# Antibody variants against a Turicibacter DUF2922 domain-containing protein

The antibody Fv covers a mixed surface on the DUF2922 domain-containing protein from Turicibacter. A helical face offers hydrophobic and acidic side chains, while nearby strands and loops present exposed backbone, small residues and lysines.

Target sequence: MEETYTLTCKFKDTENKTRSIEINNPTEDLSDDKILDFMNYVIDSEVLVLNELQPDLKYASIAGACLTTKRVEEITLV

Starting Fv: VH: QVQLVQSGAEVKKPGASVKVSCKASGYKSKYFDMHWVRQAPGQGLEWMGYILMKYGIAKYNEKFKGKATMTSDTSASTAYMELSSLRSDDTAVYYCARLGFGFDYGLAYWGQGTTVTVSS VL: DIVMTQSPSTLSASVGDRVTITCKASQSISNDLAWYQQKPGKAPKLLISDASSLASGVPSRFSGSGSGTEFTLTISSLQPDDFATYFCQQDYSGLWTFGQGTKLEIK

Folding the sequences together gives this model.
């Protein structure tokens, strides 16, 4: 049995468009609070640039998050 | 746990103004925009715009510029929408709504609605 | 403005039926479409985001499909709780628009 994880964090930018950040195989103890803290940090810090030609375009608000788990199990055939 | 509670119904005369409130609880309001949607009697949904709660800056559907004014008080976790120079065709239910978290990428949380009735 | 046109405007169906509601955008909106359910006197309820992603707590009999300009909401086996008005909504542009609604009535 193999499991892999992808965290998708969705934001609205200052122009009301959806922007996503994906994190592959985040830490195993990820909680809703930790995800929110990360997303709040992205919004507060403004360290990530959406488009260098539009410096006022920013991650402005939270639009959602999900954790996708891919689980692979072998099916034994007779 | 996320809850949006709106102010009560209002009956107004033409020419008056009304201010609808939307108090948020169960989350940090600074990090989520607040959207406003109206629904006239027997009609569909109309998106009015939103307020960037972090910045206190509103973005309006052009149809509602000059009619609606959206403001926020993040310390009270409350968004406001004021309608000015009311006319009978402003009679509607006004909803506040917030984007979801997780698989809920759309407007997942809605206030109960505030009915504004404009009659002479 | 991106115009969202739903069809049919009214749909009559029986419990157990498979129903399909269509939403057409006046230009490509990629998969940036949500579906909402609204019952009389109630706020809308999010059913589907990003054309096909089922919202939390929504029964699996609801599904969405499509991309570009044409989208469908399907209820595989209609239940009594499903009689309501359904709205599509695009969030592709900074100016969000809803379809005019489809009223699903008991036959």
């Amino acid at each position: 049995m193999e499991e892999t994880y992808t965290l998708t964090c969705k934001f609205k930018d200052t122009e009301n468009k959806t922007r996503s950040i994906e994190i592959n195989n985040p830490t195993e103890d990820l909680s809703d609070d930790k995800i929110l803290d990360f997303m709040n940090y992205v919004i507060d810090s403004e360290v990530l640039v959406l488009n260098e030609l539009q410096p006022d375009l920013k991650y402005a608000s939270i639009a959602g998050a999900c954790l996708t788990t891919k689980r692979v199990e072998e099916i034994t055939l007779v | 746990q996320v809850q949006l509670v709106q102010s009560g119904a209002e009956v107004k005369k033409p020419g008056a103004s009304v201010k609808v409130s939307c108090k948020a609880s169960g989350y940090k309001s600074k990090y989520f925009d607040m959207h406003w949607v109206r629904q006239a009697p027997g009609q569909g949904l109309e998106w009015m715009g939103y307020i960037l709660m972090k910045y206190g800056i509103a973005k309006y559907n052009e149809k509602f510029k000059g009619k609606a004014t959206m403001t926020s008080d993040t310390s009270a976790s409350t968004a406001y929408m004021e309608l000015s120079s009311l006319r009978s065709d402003d009679t509607a239910v006004y909803y506040c709504a917030r984007l979801g978290f997780g698989f809920d990428y759309g407007l997942a949380y809605w206030g109960q609605g505030t009915t504004v009735t404009v009659s002479s | 403005d991106i115009v969202m046109t739903q069809s049919p405007s009214t749909l009559s169906a029986s419990v157990g039926d498979r129903v399909t509601i269509t939403c057409k955008a006046s230009q490509s909106i990629s998969n940036d479409l949500a579906w909402y359910q609204q019952k009389p006197g109630k706020a809308p309820k999010l059913l589907i985001s990003d054309a096909s992603s089922l919202a939390s707590g929504v029964p699996s009999r609801f599904s969405g499909s499509g991309s570009g300009t044409e989208f469908t909401l399907t209820i595989s086996s209609l239940q009594p709780d499903d009689f309501a008005t359904y709205f599509c909504q695009q969030d592709y542009s900074g100016l969000w628009t809803f379809g005019q609604g489809t009223k699903l009535e008991i036959k």

Antibody residues are marked HC (heavy chain) or LC (light chain) and numbered sequentially along each chain; unmarked residues belong to the target. Initially, the first two HC binding loops meet the region around Ile43, Asp44 and Glu46. The third reaches from Leu36 to Ala65 and Lys10, and the LC contacts Lys10, Lys12 and Asn16. All structures and binding effects come from a computer model's assessment of the interface, and none is measured.

1. The first round puts glutamine in place of HC Tyr31, which rests against Asn40, Ile43, Asp44 and Ile62, hydrogen-bonds to Asp44 and pairs its backbone with that of Ile62. Predicted binding is weaker. The model cannot place this variant reliably, so lost ring packing is only a possible cause.

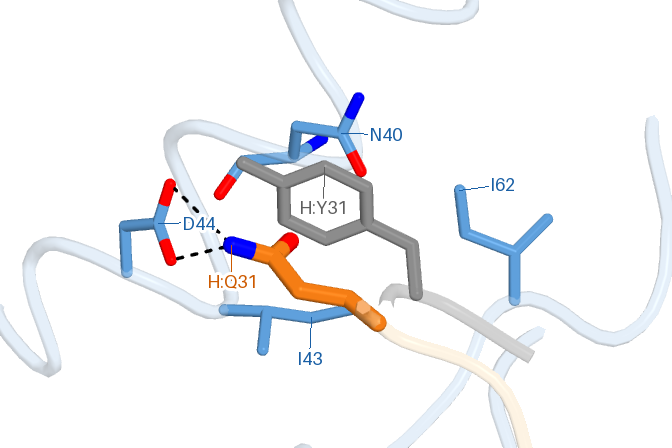
Glutamine (orange) in place of HC Tyr31 (gray), with target Asn40, Ile43, Asp44 and Ile62 (blue). Dashes in these pictures mark polar contacts in a single prediction; some don't hold up in repeat predictions, and the text doesn't count them.

2. Leucine in place of HC Tyr31 alters the same contact with the helix and Ile62. The mutation is predicted to be damaging. Its geometry is uncertain, but hydrophobicity alone appears insufficient here.

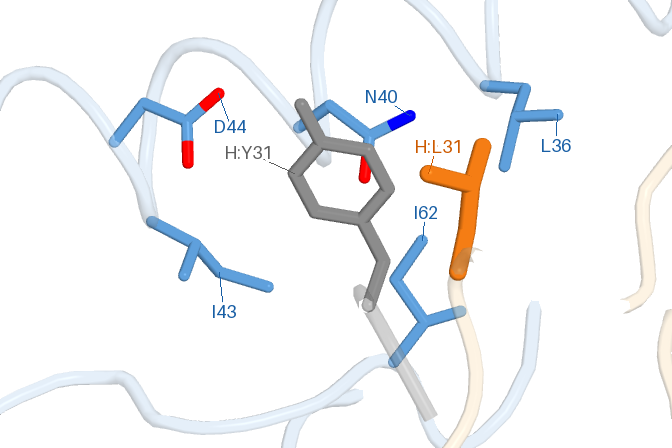
Leucine in place of HC Tyr31, with target Leu36, Asn40, Ile43, Asp44 and Ile62.

3. Tyrosine is tried in place of HC Lys28, which only grazes Asn40. Predicted binding is essentially unchanged, and the parent sequence stays. The tyrosine lies against target Asp33 and Leu36, bonding to the Asp33 backbone and to Asp37. Losses elsewhere may offset this: HC Lys54 gives up its bonds to Ile43 and Glu46 and takes over the Asp44 salt bridge from HC Lys30.

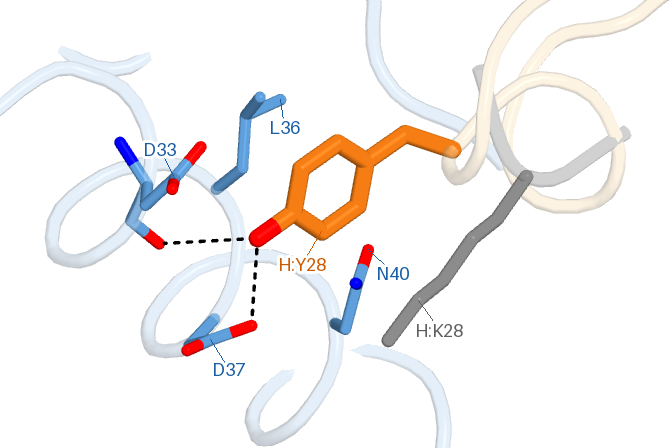
Tyrosine in place of HC Lys28, with target Asp33, Leu36, Asp37 and Asn40.

4. Phenylalanine in place of HC Tyr31 removes the hydroxyl from the side chain that bonds to Asp44. By the model, this variant is less likely to bind. No dependable structure emerges, though the result suggests that the ring needs its polar tip.

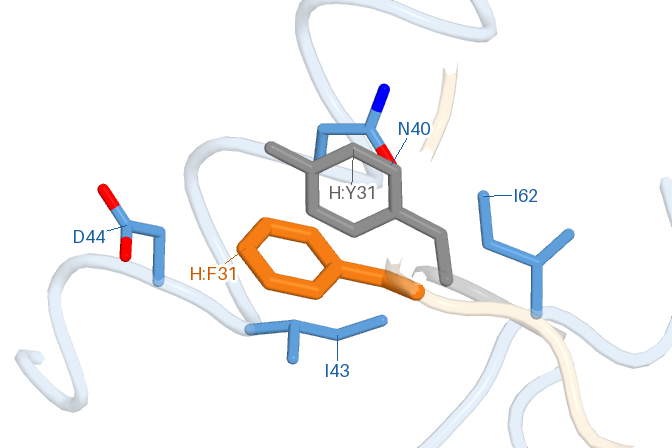
Phenylalanine in place of HC Tyr31, with target Asn40, Ile43, Asp44 and Ile62.

5. This round places tryptophan in place of HC Tyr105, which lies against Lys10 and Gly64. The change is predicted to be tolerated, without gain, and is not kept. Tryptophan retains only the Lys10 contact, which may be the more important one.

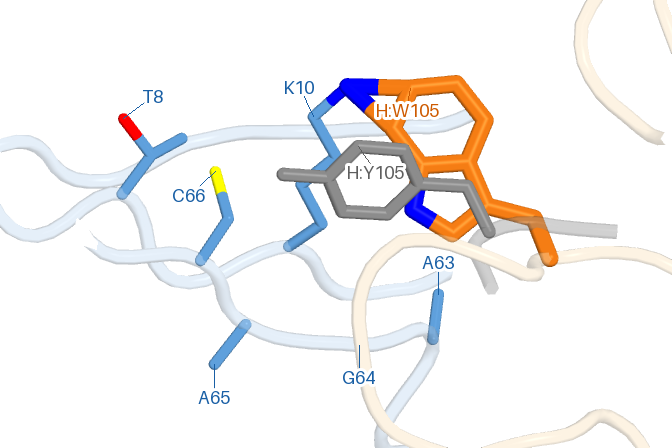
Tryptophan in place of HC Tyr105, with target Lys10, Gly64 and their neighbours.

6. Asparagine goes in place of HC Leu52, which scarcely reaches Ala60. Predicted binding is stronger, and the variant becomes the parent sequence. The amide hydrogen-bonds to the Ala60 backbone. Satisfying that polar group plausibly outweighs the packing lost between HC Leu99 and Lys12 and between LC Trp96 and Asn16.

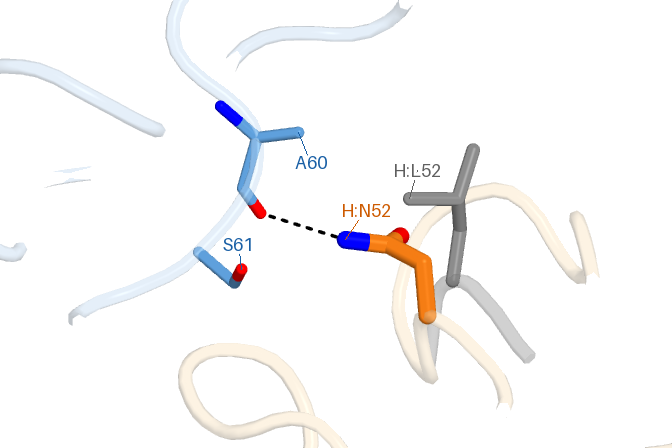
Asparagine in place of HC Leu52, with target Ala60 and Ser61.

7. Isoleucine in place of HC Leu99 reshapes a side chain resting on Ala63. The mutation is predicted to be advantageous and is carried forward. The Ala63 contact persists, while HC Tyr55 now meets Lys58 and HC Ile57 meets Thr14. Branching nearer the backbone may seat the loops differently, since the local contact does not explain the gain.

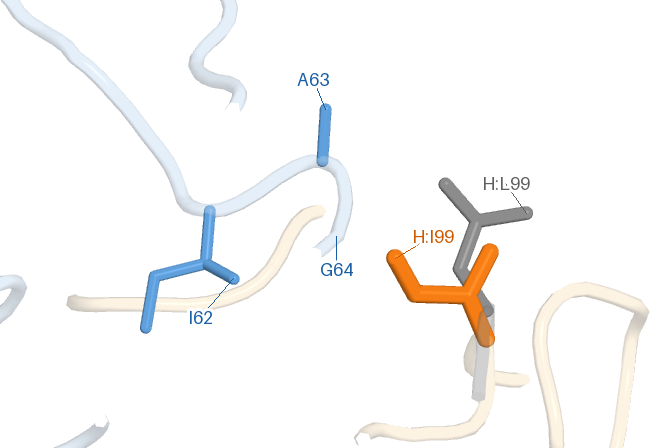
Isoleucine in place of HC Leu99, with target Ile62, Ala63 and Gly64.

8. Arginine is tried in place of HC Lys54, which bonds to the Ile43 backbone and forms a salt bridge with Glu46. The result is weaker predicted binding. Arginine pairs with both Asp44 and Glu46 and leans on Ile43, but the backbone bond disappears, as does HC Tyr55 packing against Lys58. Its broader charged group may fit less well.

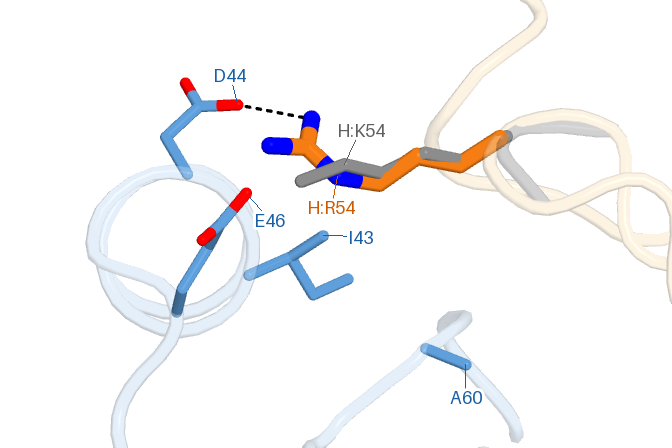
Arginine in place of HC Lys54, with target Ile43, Asp44, Glu46 and Ala60.

9. Serine in place of HC Lys54 puts a small neutral residue at the position linked to Ile43 and Glu46. The model rates this variant less likely to bind. Serine makes no lasting target contact, probably because it lacks lysine's reach and charge.

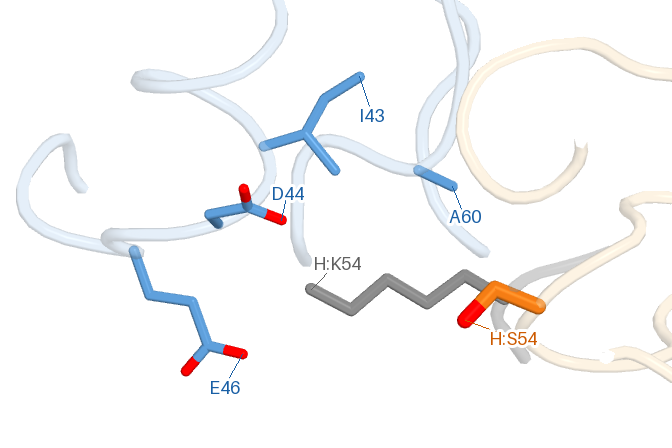
Serine in place of HC Lys54, with target Ile43, Asp44, Glu46 and Ala60.

10. Aspartate goes in place of HC Gly106, which has no persistent contact with the target. Predicted binding stays level, so glycine remains. Aspartate also finds no partner, which may explain the indifference.

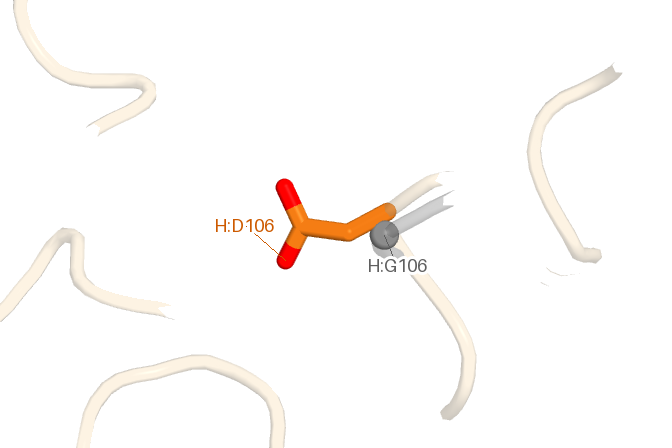
Aspartate in place of HC Gly106, with no target residue near enough to draw.

11. This round puts phenylalanine in place of HC Ile99, which contacts Ala63. The variant is more likely to bind, by the model, and becomes the parent sequence. The ring spans Ala63 and Lys12, LC Asp91 and LC Asp50 gain salt bridges to Lys12 and Lys10 respectively, and HC Tyr105 settles against Lys10. Some packing at Leu36, Lys58 and Ala60 is lost, but the ring probably fills the space over the strands better.

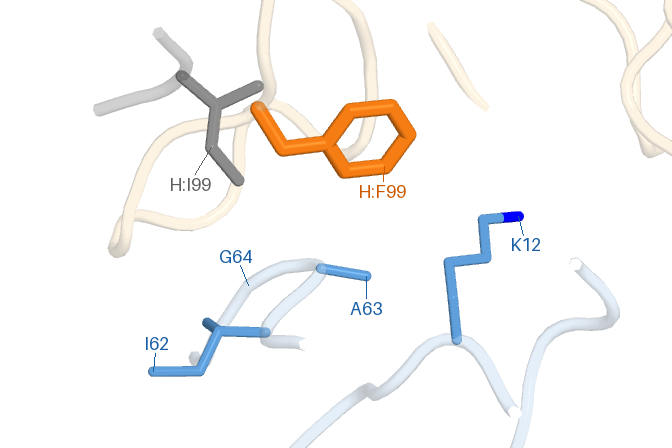
Phenylalanine in place of HC Ile99, with target Lys12, Ile62, Ala63 and Gly64.

12. Asparagine is tried in place of HC Tyr31, still lodged against Asn40, Ile43, Asp44 and Ile62. Predicted binding is much weaker. Asparagine bonds to Asn40 and Asp44 and keeps the Ile43 and Ile62 contacts, yet HC Lys30 loses its salt bridge and HC Phe101 leaves Leu36 and Met39. New polar contacts, including ones from HC Lys28 and HC Ser29, apparently cannot replace aromatic packing along the helix.

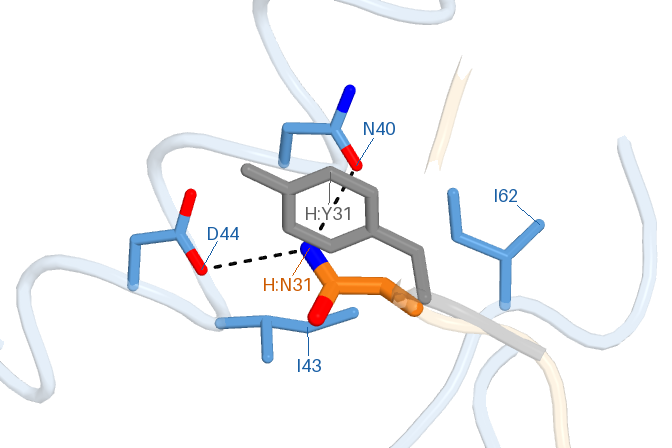
Asparagine in place of HC Tyr31, with target Asn40, Ile43, Asp44 and Ile62.

13. Glutamate in place of HC Tyr105 brings an acid to the position covering Lys10 and Gly64. The mutation is predicted to be severely damaging. Glutamate touches Lys10 and forms a salt bridge with it, but the backbone bond between HC Gly102 and Ala65 is lost. The ring may help hold this loop against the strand in a way a charge pair cannot.

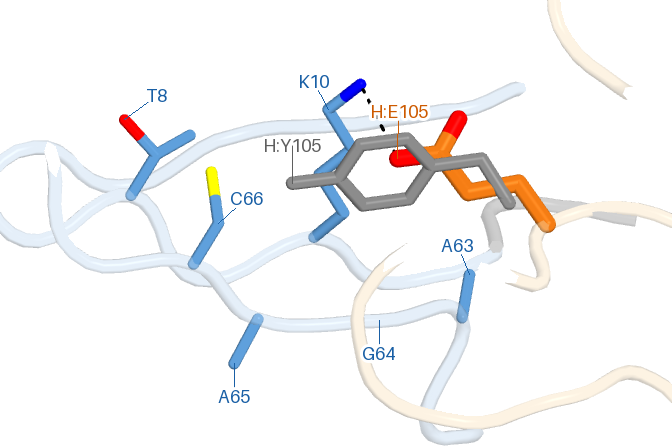
Glutamate in place of HC Tyr105, with target Lys10, Gly64, Ala65 and their neighbours.

14. Glutamate goes in place of LC Gly94, whose backbone hydrogen-bonds to Asn16. By the model, binding becomes far less likely. The bond survives, but the new carboxylate sits near Glu15, making repulsion the probable cause.

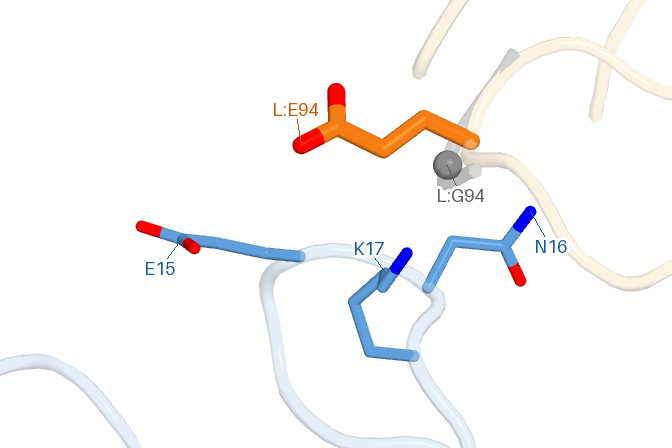
Glutamate in place of LC Gly94, with target Glu15, Asn16 and Lys17.

15. Arginine in place of HC Lys30 exchanges a salt-bridge partner of Asp44. The predicted effect is neutral, and lysine is retained. Arginine makes the same bridge, suggesting that either cation serves.

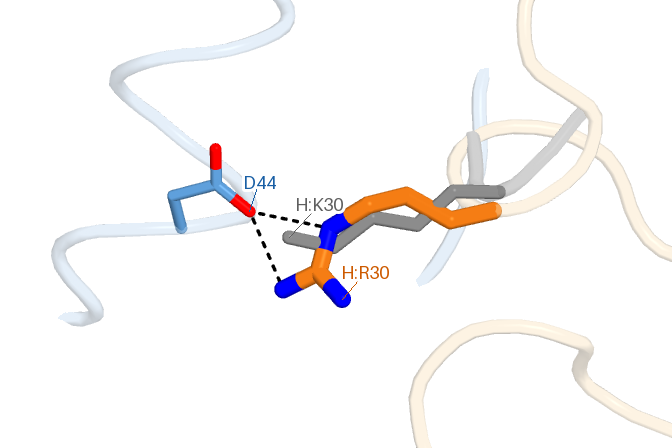
Arginine in place of HC Lys30, with target Asp44.

16. Leucine is tried in place of HC Tyr55, which hydrogen-bonds to Glu46. The mutation is predicted to be tolerated but offers no advantage and is not adopted. Leucine has no stable target contact, and HC Lys54 shifts from Ile43 and Glu46 to Asp44, which HC Lys30 releases. This polar network seems able to rearrange at little cost.

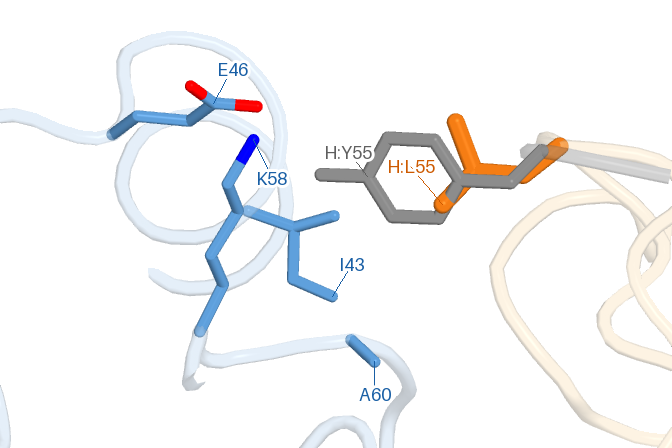
Leucine in place of HC Tyr55, with target Ile43, Glu46, Lys58 and Ala60.

17. Phenylalanine goes in place of LC Tyr92, which just brushes Lys17. Predicted binding hardly moves, and the parent sequence stands. The contact remains marginal, so the hydroxyl probably contributes little.

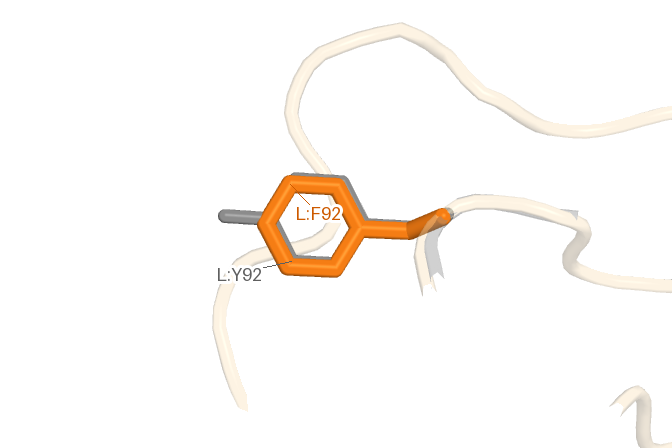
Phenylalanine in place of LC Tyr92, with no target residue near enough to draw.

The best design carries asparagine in place of HC Leu52 and phenylalanine in place of HC Leu99. Its predicted binding is much stronger than that of the starting Fv, although confidence in the modelled interface is moderate.

Final Fv: VH: QVQLVQSGAEVKKPGASVKVSCKASGYKSKYFDMHWVRQAPGQGLEWMGYINMKYGIAKYNEKFKGKATMTSDTSASTAYMELSSLRSDDTAVYYCARFGFGFDYGLAYWGQGTTVTVSS VL: DIVMTQSPSTLSASVGDRVTITCKASQSISNDLAWYQQKPGKAPKLLISDASSLASGVPSRFSGSGSGTEFTLTISSLQPDDFATYFCQQDYSGLWTFGQGTKLEIK

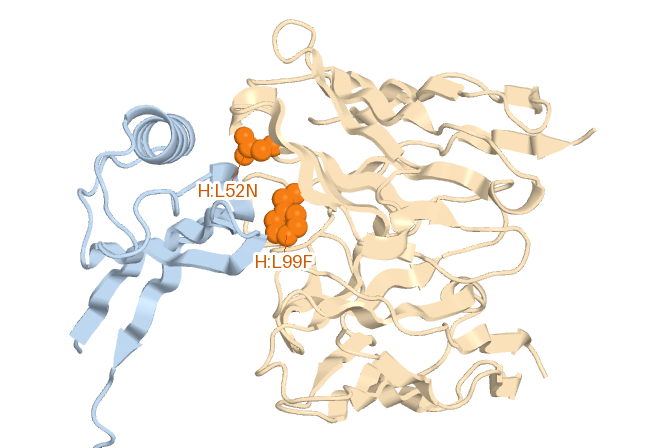
The final complex, with the target pale blue, the antibody pale orange and the changed side chains as orange spheres.

The predictions favor aromatic packing supported by backbone hydrogen bonds. HC position 31 prefers tyrosine to every alternative tried, probably for both ring and hydroxyl. HC position 99 does best with phenylalanine over Lys12 and Ala63, and HC position 105 with tyrosine or tryptophan against Lys10. Asparagine suits HC position 52 beside the Ala60 backbone, and lysine suits HC position 54 near Asp44 and Glu46. The final model also has HC Phe101 on the hydrophobic helix face, the backbone of that loop bonded to Ala65, and LC Asp50 and LC Asp91 paired with target lysines, though no mutation tests these directly.

The substitutions tried at HC positions 28, 30, 55 and 106 and LC position 92 make little predicted difference. The model disfavors replacing HC Tyr31 or HC Lys54, even conservatively, trading the ring of HC Tyr105 for an acid, and placing negative charge at LC position 94 beside Glu15.